Supplementary Note: Replacements in the CDR3 loop of a nanobody directed at a lupin knottin

The target is a knottin of the scorpion-toxin family from Lupinus, a small protein of a class known for compact, disulfide-rich folds. The binder is a nanobody of 126 residues. Every structure here is modelled, and whether a replacement raises, lowers or preserves binding is likewise judged by computation, not measured.

Target sequence: MAEAFVKKMTLFIVVTLLVWKIQPAECNALNYPLSPCSQPDCMDNCKRILRELYIIGFCANISSCICIYI

Starting nanobody sequence: QVQLQESGGGLVQAGGSLRLSCAASGSLSSNSFSGWYRQAPGKEREFVAGINSSGNTNYADSVKGRFTISRDNAKNTVYLQMNSLKPEDTAVYYCAVGQFDGDPRLFSREGAYQYWGQGTQVTVSS

Structure prediction before any mutation:
């Protein structure tokens, strides 16, 4: 049960990363200070700064917004 | 909070040199980048040069080869050495800081900067 589940999850994670072509070496990240951090505000700031480079933004905590970009 | 204080502006003859300084005070992160912008009368503010904490730089095409940006992390100070000045370089020069480890492609993005100085006038006479 646990071994088979881990193998299925590992394969799913690998396939998902390959399909979406998101790998650490292919993306950049910046840590934008934003306090308080909300999901909409984080995404808005990431889009404003990164424009066409923008991929996604999310709060790492209440004071930190992570922007992922090309 | 970060406060920025520019100095070194003034009047200079064409072909001359000036060095601008931007001293930062307050809670400046070691993972930061700094930029110089300028605004001539009747024009939009434009990017001049940027530098991050790793020393990577980017320059506007109009100043490449003439201007050099540098930083002294111990003094929290960024410098802009301006050589071979032209009348077209006449503007108010602003320093700015982004509180994150900036990729050089981002240095020319005004929205990436959280703190701005009040500006210093540079006038280049013919």
């Amino acid at each position: 049960m646990a071994e088979a589940f881990v193998k299925k999850m590992t394969l799913f994670i690998v396939v998902t990363l390959l399909v979406w072509k998101i790998q650490p070496a292919e993306c950049n990240a910046l840590n934008y200070p934003l306090s308080p951090c909300s999901q909409p505000d984080c995404m808005d700031n990431c889009k404003r700064i990164l424009r066409e480079l923008y991929i996604i933004g999310f709060c790492a905590n209440i004071s930190s917004c992570i922007c992922i970009y090309i | 909070q970060v406060q920025l204080q520019e100095s070194g502006g003034g009047l200079v003859q064409a072909g001359g040199s000036l060095r601008l300084s931007c001293a930062a005070s307050g809670s400046l992160s070691s993972n930061s980048f700094s930029g110089w912008y300028r605004q001539a009368p009747g024009k939009e503010r434009e990017f001049v040069a940027g530098i991050n904490s790793s020393g990577n730089t980017n320059y506007a095409d109009s100043v490449k080869g003439r201007f050099t940006i540098s930083r002294d992390n111990a003094k929290n100070t960024v410098y802009l050495q301006m050589n071979s000045l032209k009348p077209e370089d006449t503007a108010v020069y602003y320093c700015a800081v982004g509180q994150f480890d900036g990729d050089p492609r981002l240095f020319s993005r005004e929205g990436a900067y959280q703190y701005w100085g009040q500006g210093t006038q540079v006038t280049v006479s013919s």

In the starting model, the nanobody meets the knottin through its long CDR3 loop. F100 packs against the target's L30 and Y32, and Q114 also lies on Y32. D103 rests on Y69, and L106 on L50. Two arginines do the polar work. The side chain of R105 hydrogen-bonds to the backbone of the target's I70. That of R109 hydrogen-bonds to the backbone of I49 and L50, forms a salt bridge with E52 and packs on R51 and L53, although R51 carries the same charge. The backbone of G111 hydrogen-bonds to the target's R48. Each mutant below is built on the running best, which at first is this starting design.

1. The first mutant combines L to T at position 106 with R to L at position 109. In the running best, L106 covers the target's L50, while R109 holds the salt bridge to E52 and the hydrogen bonds to the backbone of I49 and L50. Predicted affinity is far lower, and the running best stands. The model no longer places the nanobody reliably, so new contacts cannot be read. A likely reason is that leucine has no charge with which to answer E52, though the two replacements are not separated.

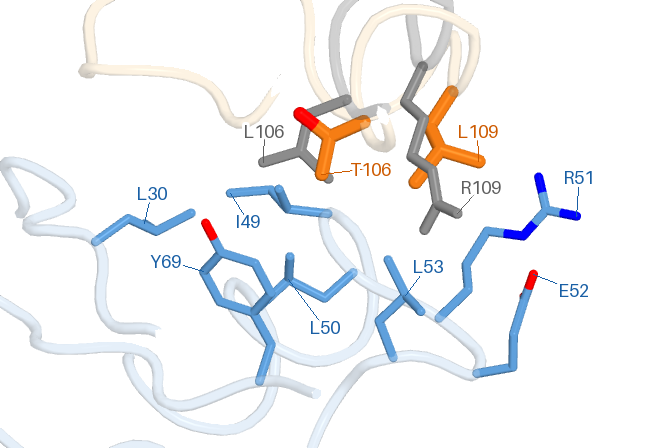
Close-up of L106T and R109L near the target's L50, E52 and Y69, with the old side chains in gray, the new ones in orange and the target's residues in blue. Dashes in these pictures mark polar contacts in a single prediction; the discussion ignores those that don't recur across predictions.

2. Here D becomes Y at position 103, R becomes E at position 105 and A becomes L at position 112. D103 packs on the target's Y69, R105 bonds to the backbone of I70, and A112 only grazes R48 and I49. The mutant ranks far worse than the running best, which is retained. No dependable interface is modelled. Glutamate is shorter than arginine and reverses its charge, so it probably cannot take over the role of R105; the shares of the other two replacements are unknown.

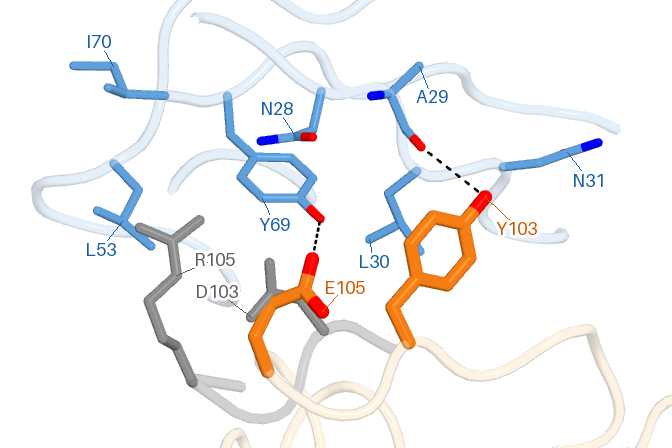
Close-up of D103Y and R105E near the target's N28, L53, Y69 and I70.

3. This mutant carries D to G at position 103, S to K at position 108 and Q to H at position 114. D103 lies on the target's Y69 and Q114 on Y32, while S108 has no steady contact with the knottin. Computed binding goes down sharply, and the running best is unchanged. Its pose is too uncertain to show what the new residues touch. Glycine has no side chain to cover Y69, which may contribute, but the loss cannot be assigned to one position.

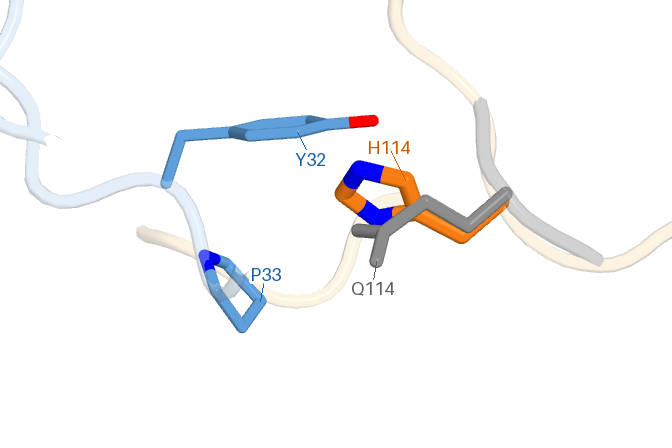
Close-up of Q114H, laid onto the pose of the earlier design, near the target's Y32 and P33.

4. Three positions change: Q to L at position 99, D to V at position 103 and Q to I at position 114. Q99 makes only light contact with the target's N31 and P33, D103 packs on Y69, and Q114 packs on Y32. The combination is predicted to be strongly deleterious and is not carried forward. The model finds no trustworthy arrangement of the two proteins. All three replacements swap a polar or charged side chain for a nonpolar one, yet the old contacts do not show why that should cost so much.

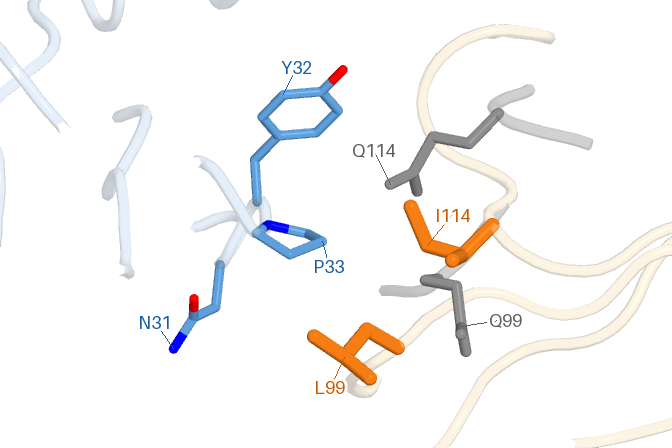
Close-up of Q99L and Q114I near the target's N31, Y32 and P33.

5. R to I at position 105 is paired with S to Y at position 108. R105 hydrogen-bonds to the backbone of the target's I70; S108 touches nothing steadily. The mutant scores far below the running best, which stays in place. Again the modelled placement is unreliable. The isoleucine side chain cannot form hydrogen bonds, so loss of the link to I70 is a plausible cause, with the effect of the bulky tyrosine left open.

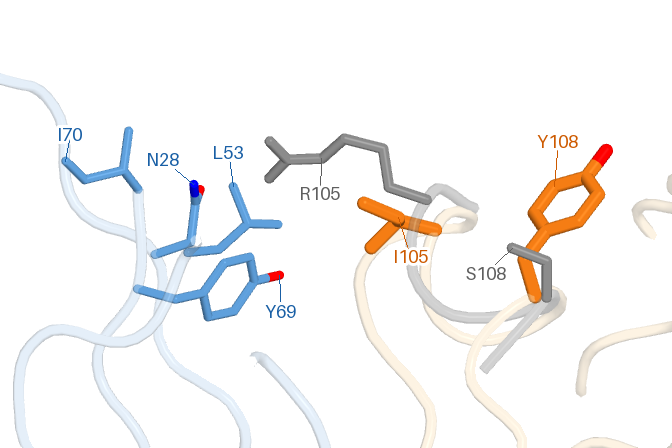
Close-up of R105I and S108Y near the target's N28, L53, Y69 and I70.

6. This mutant has R to D at position 109 and G to S at position 111. R109 joins the target's E52 by a salt bridge and bonds to the backbone of I49 and L50, and G111 bonds through its own backbone to R48. Predicted affinity falls by a large margin, and the running best is kept. The interface cannot be modelled with confidence. Aspartate would bring a negative charge towards the negative E52, probably turning attraction into repulsion; what serine does at 111 is not isolated.

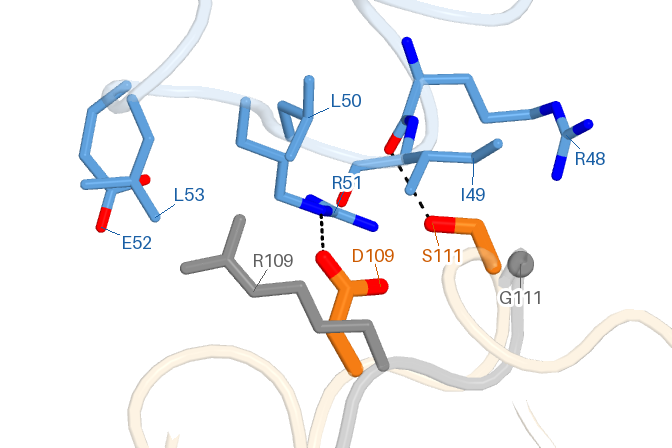
Close-up of R109D and G111S near the target's R48, L50 and E52.

7. Both arginines change, R to L at position 105 and R to Q at position 109. The first bonds to the backbone of the target's I70; the second serves E52, L53 and the backbone of I49 and L50. Far worse than the running best is the computed verdict, and the pair is dropped. No firm pose emerges. Glutamine is polar but uncharged, and leucine is nonpolar, so the likely cost is the loss of both positive charges and of the salt bridge.

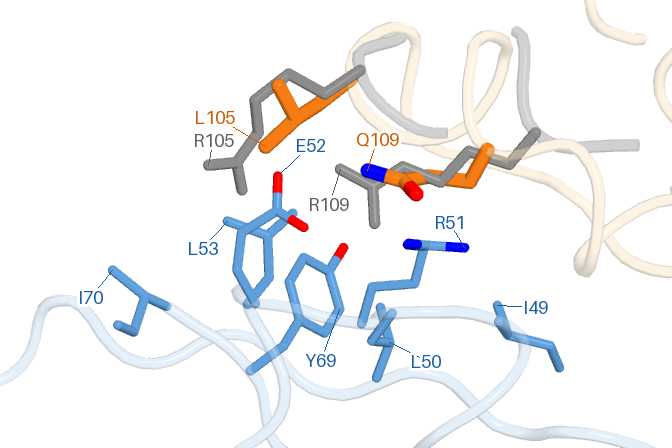
Close-up of R105L and R109Q near the target's L50, E52, Y69 and I70.

8. R to V at position 105 is combined with Q to Y at position 114. R105 bonds to the backbone of the target's I70, and Q114 packs on Y32. The mutant is predicted to be severely deleterious, leaving the running best as it was. Where the new side chains settle is unclear. Valine is short and nonpolar, so it probably cannot replace the arginine's hydrogen bond; tyrosine's part in the result remains unknown.

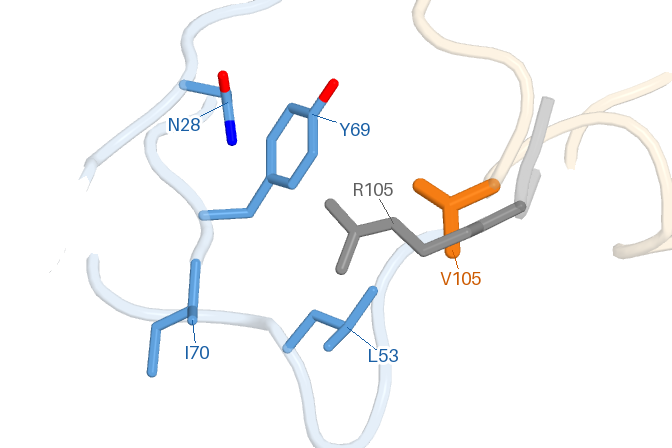
Close-up of R105V near the target's N28, L53, Y69 and I70.

9. The replacements are Q to G at position 99, D to N at position 103 and R to I at position 105. Q99 lightly touches the target's N31 and P33, D103 packs on Y69, and R105 bonds to the backbone of I70. Computed binding drops greatly, and the running best persists. The model again fails to settle on an interface. Isoleucine at 105 also accompanies a large loss in mutant 5, with a different partner, which fits a need for a side chain that can hydrogen-bond there.

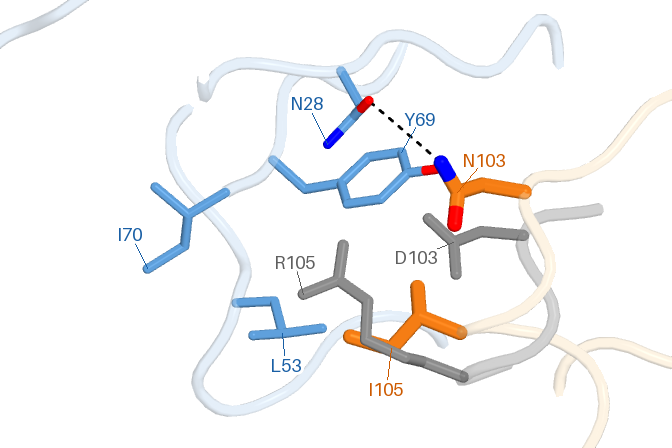
Close-up of D103N and R105I near the target's N28, L53, Y69 and I70.

10. This mutant joins S to T at position 34, Q to N at position 99 and D to P at position 103. S34, in CDR1, has no steady contact; Q99 makes light contact with the target's N31 and P33; D103 packs on Y69. Predicted affinity is higher, and the mutant becomes the running best. T34 still touches nothing steadily, N99 lightly meets P33 alone, and P103 only brushes Y69. R105 now packs on Y69, while R109 loses its bond to the backbone of I49. Proline's restricted backbone may favour a suitable loop shape, but the contacts do not prove this or divide the credit.

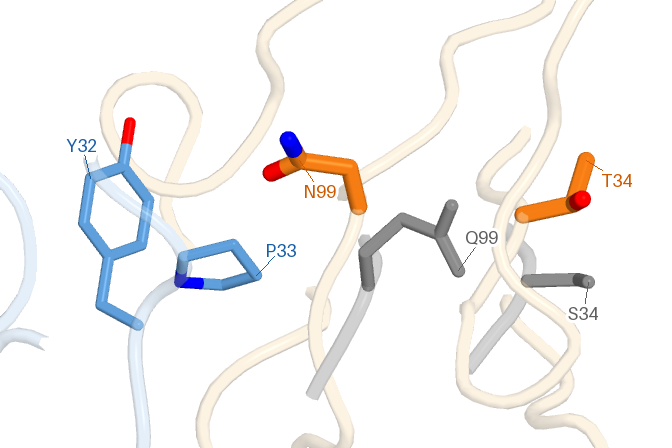
Close-up of S34T and Q99N near the target's Y32 and P33.

11. On the new running best, F becomes N at position 100, R becomes K at position 105 and L becomes F at position 106. F100 packs on the target's L30, Y32 and I49; R105 packs on Y69 and bonds to the backbone of I70; L106 packs on L50. The mutant ranks far worse, so all three replacements are discarded. Its placement on the knottin is not dependable. Small, polar asparagine probably covers the nonpolar patch poorly. Lysine keeps the positive charge at 105, but its own effect is hidden by the others.

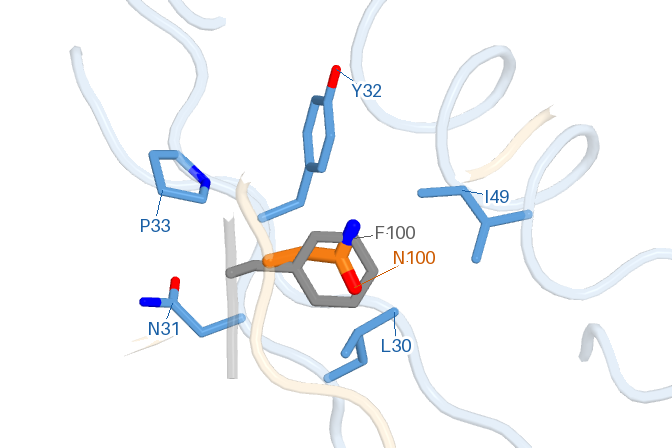
Close-up of F100N near the target's L30, Y32, P33 and I49.

12. Next come F to M at position 100, D to I at position 101 and R to L at position 109. F100 packs on the target's L30, Y32 and I49, D101 lightly touches L30, and R109 holds E52, L53 and the backbone of L50. The mutant scores below the running best, which is kept. M100 retains L30 and Y32; I101 packs on N31 and pairs with it backbone to backbone. L109, however, only skims I49 and L50. R105 exchanges Y69 and I70 for a hydrogen bond to N28, and L106 exchanges L50 for L30 and Y69. Losing the salt bridge to E52 is a likely cost.

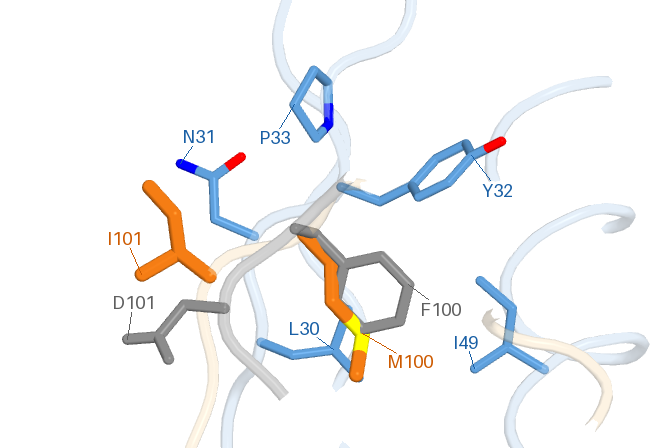
Close-up of F100M and D101I near the target's L30, N31, Y32 and I49.

13. R to Y at position 105 is joined by G to Q at position 111. R105 packs on the target's Y69 and bonds to the backbone of I70, and G111 bonds through its backbone to R48. Predicted affinity is much lower, and the running best remains. No new contacts can be trusted. Tyrosine is aromatic but lacks arginine's positive charge, which may matter here; the contribution of glutamine is not separable.

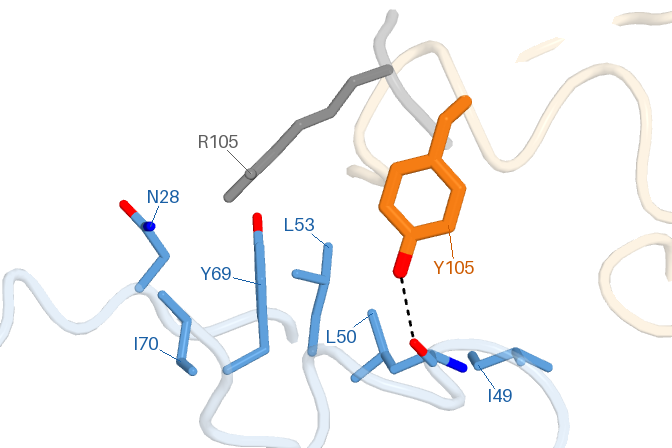
Close-up of R105Y near the target's N28, L53, Y69 and I70.

14. Both arginines are replaced, R to S at position 105 and R to I at position 109. R105 serves the target's Y69 and the backbone of I70; R109 serves E52, L53 and the backbone of L50. The outcome is a large predicted loss, and neither replacement is carried forward. The model offers no settled interface. Serine is too short to span what arginine does, and isoleucine cannot form a salt bridge, so both probably contribute.

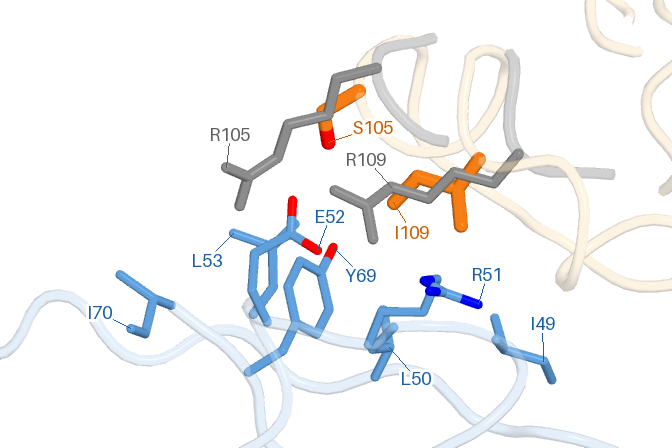
Close-up of R105S and R109I near the target's L50, E52, Y69 and I70.

15. This mutant has N to S at position 99, L to I at position 106 and G to F at position 111. N99 lightly touches the target's P33, L106 packs on L50, and G111 bonds through its backbone to R48. It ranks worse than the running best, which is unchanged. S99 still grazes P33, I106 moves to I49, and F111 packs on N45, R48 and I49 but loses the backbone bond. P103 gains packing on Y69, R105 shifts from Y69 to L53, R109 regains the backbone of I49 but leaves L53, and Q114 leaves Y32. The extra bulk at 111 probably does not repay the rearrangement.

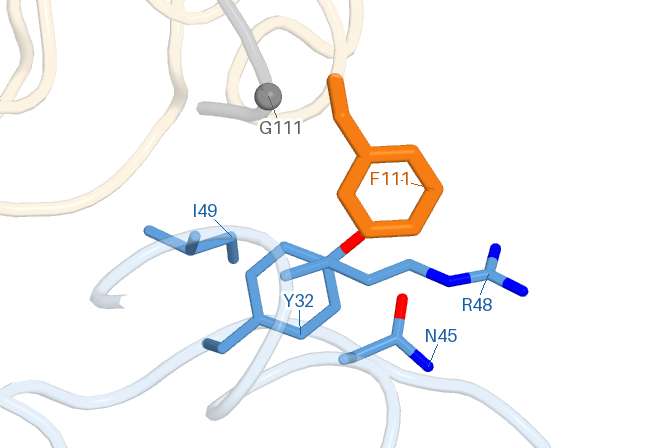
Close-up of G111F near the target's Y32, N45, R48 and I49.

16. F to Y at position 100 is paired with G to V at position 102. F100 packs on the target's L30, Y32 and I49; G102 has no steady contact. The pair is predicted to be beneficial and becomes the running best. Y100 packs on Y32 and P33, V102 covers L30, and L106 adds L30 and Y69 to L50, while Q114 leaves Y32. Valine supplies a nonpolar side chain where glycine has none, a likely help, though the tyrosine's share is not isolated.

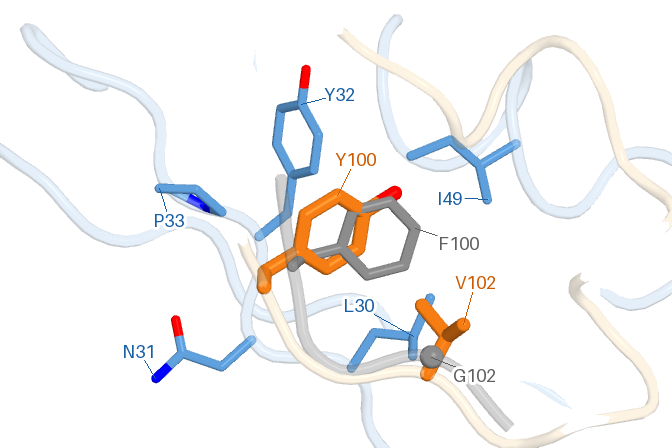
Close-up of F100Y and G102V near the target's L30, Y32, P33 and I49.

Mutant 16 is the overall best. It is predicted to bind far better than the starting design, with moderate confidence in its modelled interface, and differs from it by S34T, Q99N, F100Y, G102V and D103P.

Final nanobody sequence: QVQLQESGGGLVQAGGSLRLSCAASGSLSSNSFTGWYRQAPGKEREFVAGINSSGNTNYADSVKGRFTISRDNAKNTVYLQMNSLKPEDTAVYYCAVGNYDVPPRLFSREGAYQYWGQGTQVTVSS

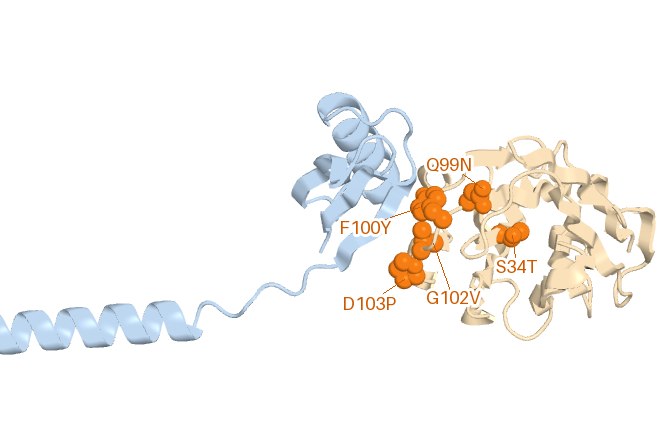
The whole final complex, with the target in pale blue, the binder in pale orange and the side chains that differ from the start as orange spheres.

What this target wants from a binder, as far as the predictions go, is a nonpolar and aromatic surface framed by two arginines. Arginine is favored at 109, where it meets the target's E52 and the backbone of L50; leucine, aspartate, glutamine and isoleucine all accompany losses. Arginine is also favored at 105, beside Y69 and I70. Every replacement there loses, lysine included, but always in company, so positive charge alone is not shown to suffice. Around L30, Y32, P33, L50 and Y69, the predictions favor an aromatic residue at 100, valine at 102 and leucine at 106. Threonine, phenylalanine and isoleucine at 106 all appear in losing mutants. Glycine at 111 is best left alone, since its backbone bond to R48 disappears with phenylalanine, and serine and glutamine fare no better in their combinations. Proline at 103 belongs to a winning set, whereas tyrosine, glycine, valine and asparagine belong to losing ones. Changes at 114 also accompany losses, yet the best design gives up that residue's packing on Y32, so its role remains unclear. The main things to avoid are removing either arginine, putting negative charge near E52 and placing small polar residues against the nonpolar patch.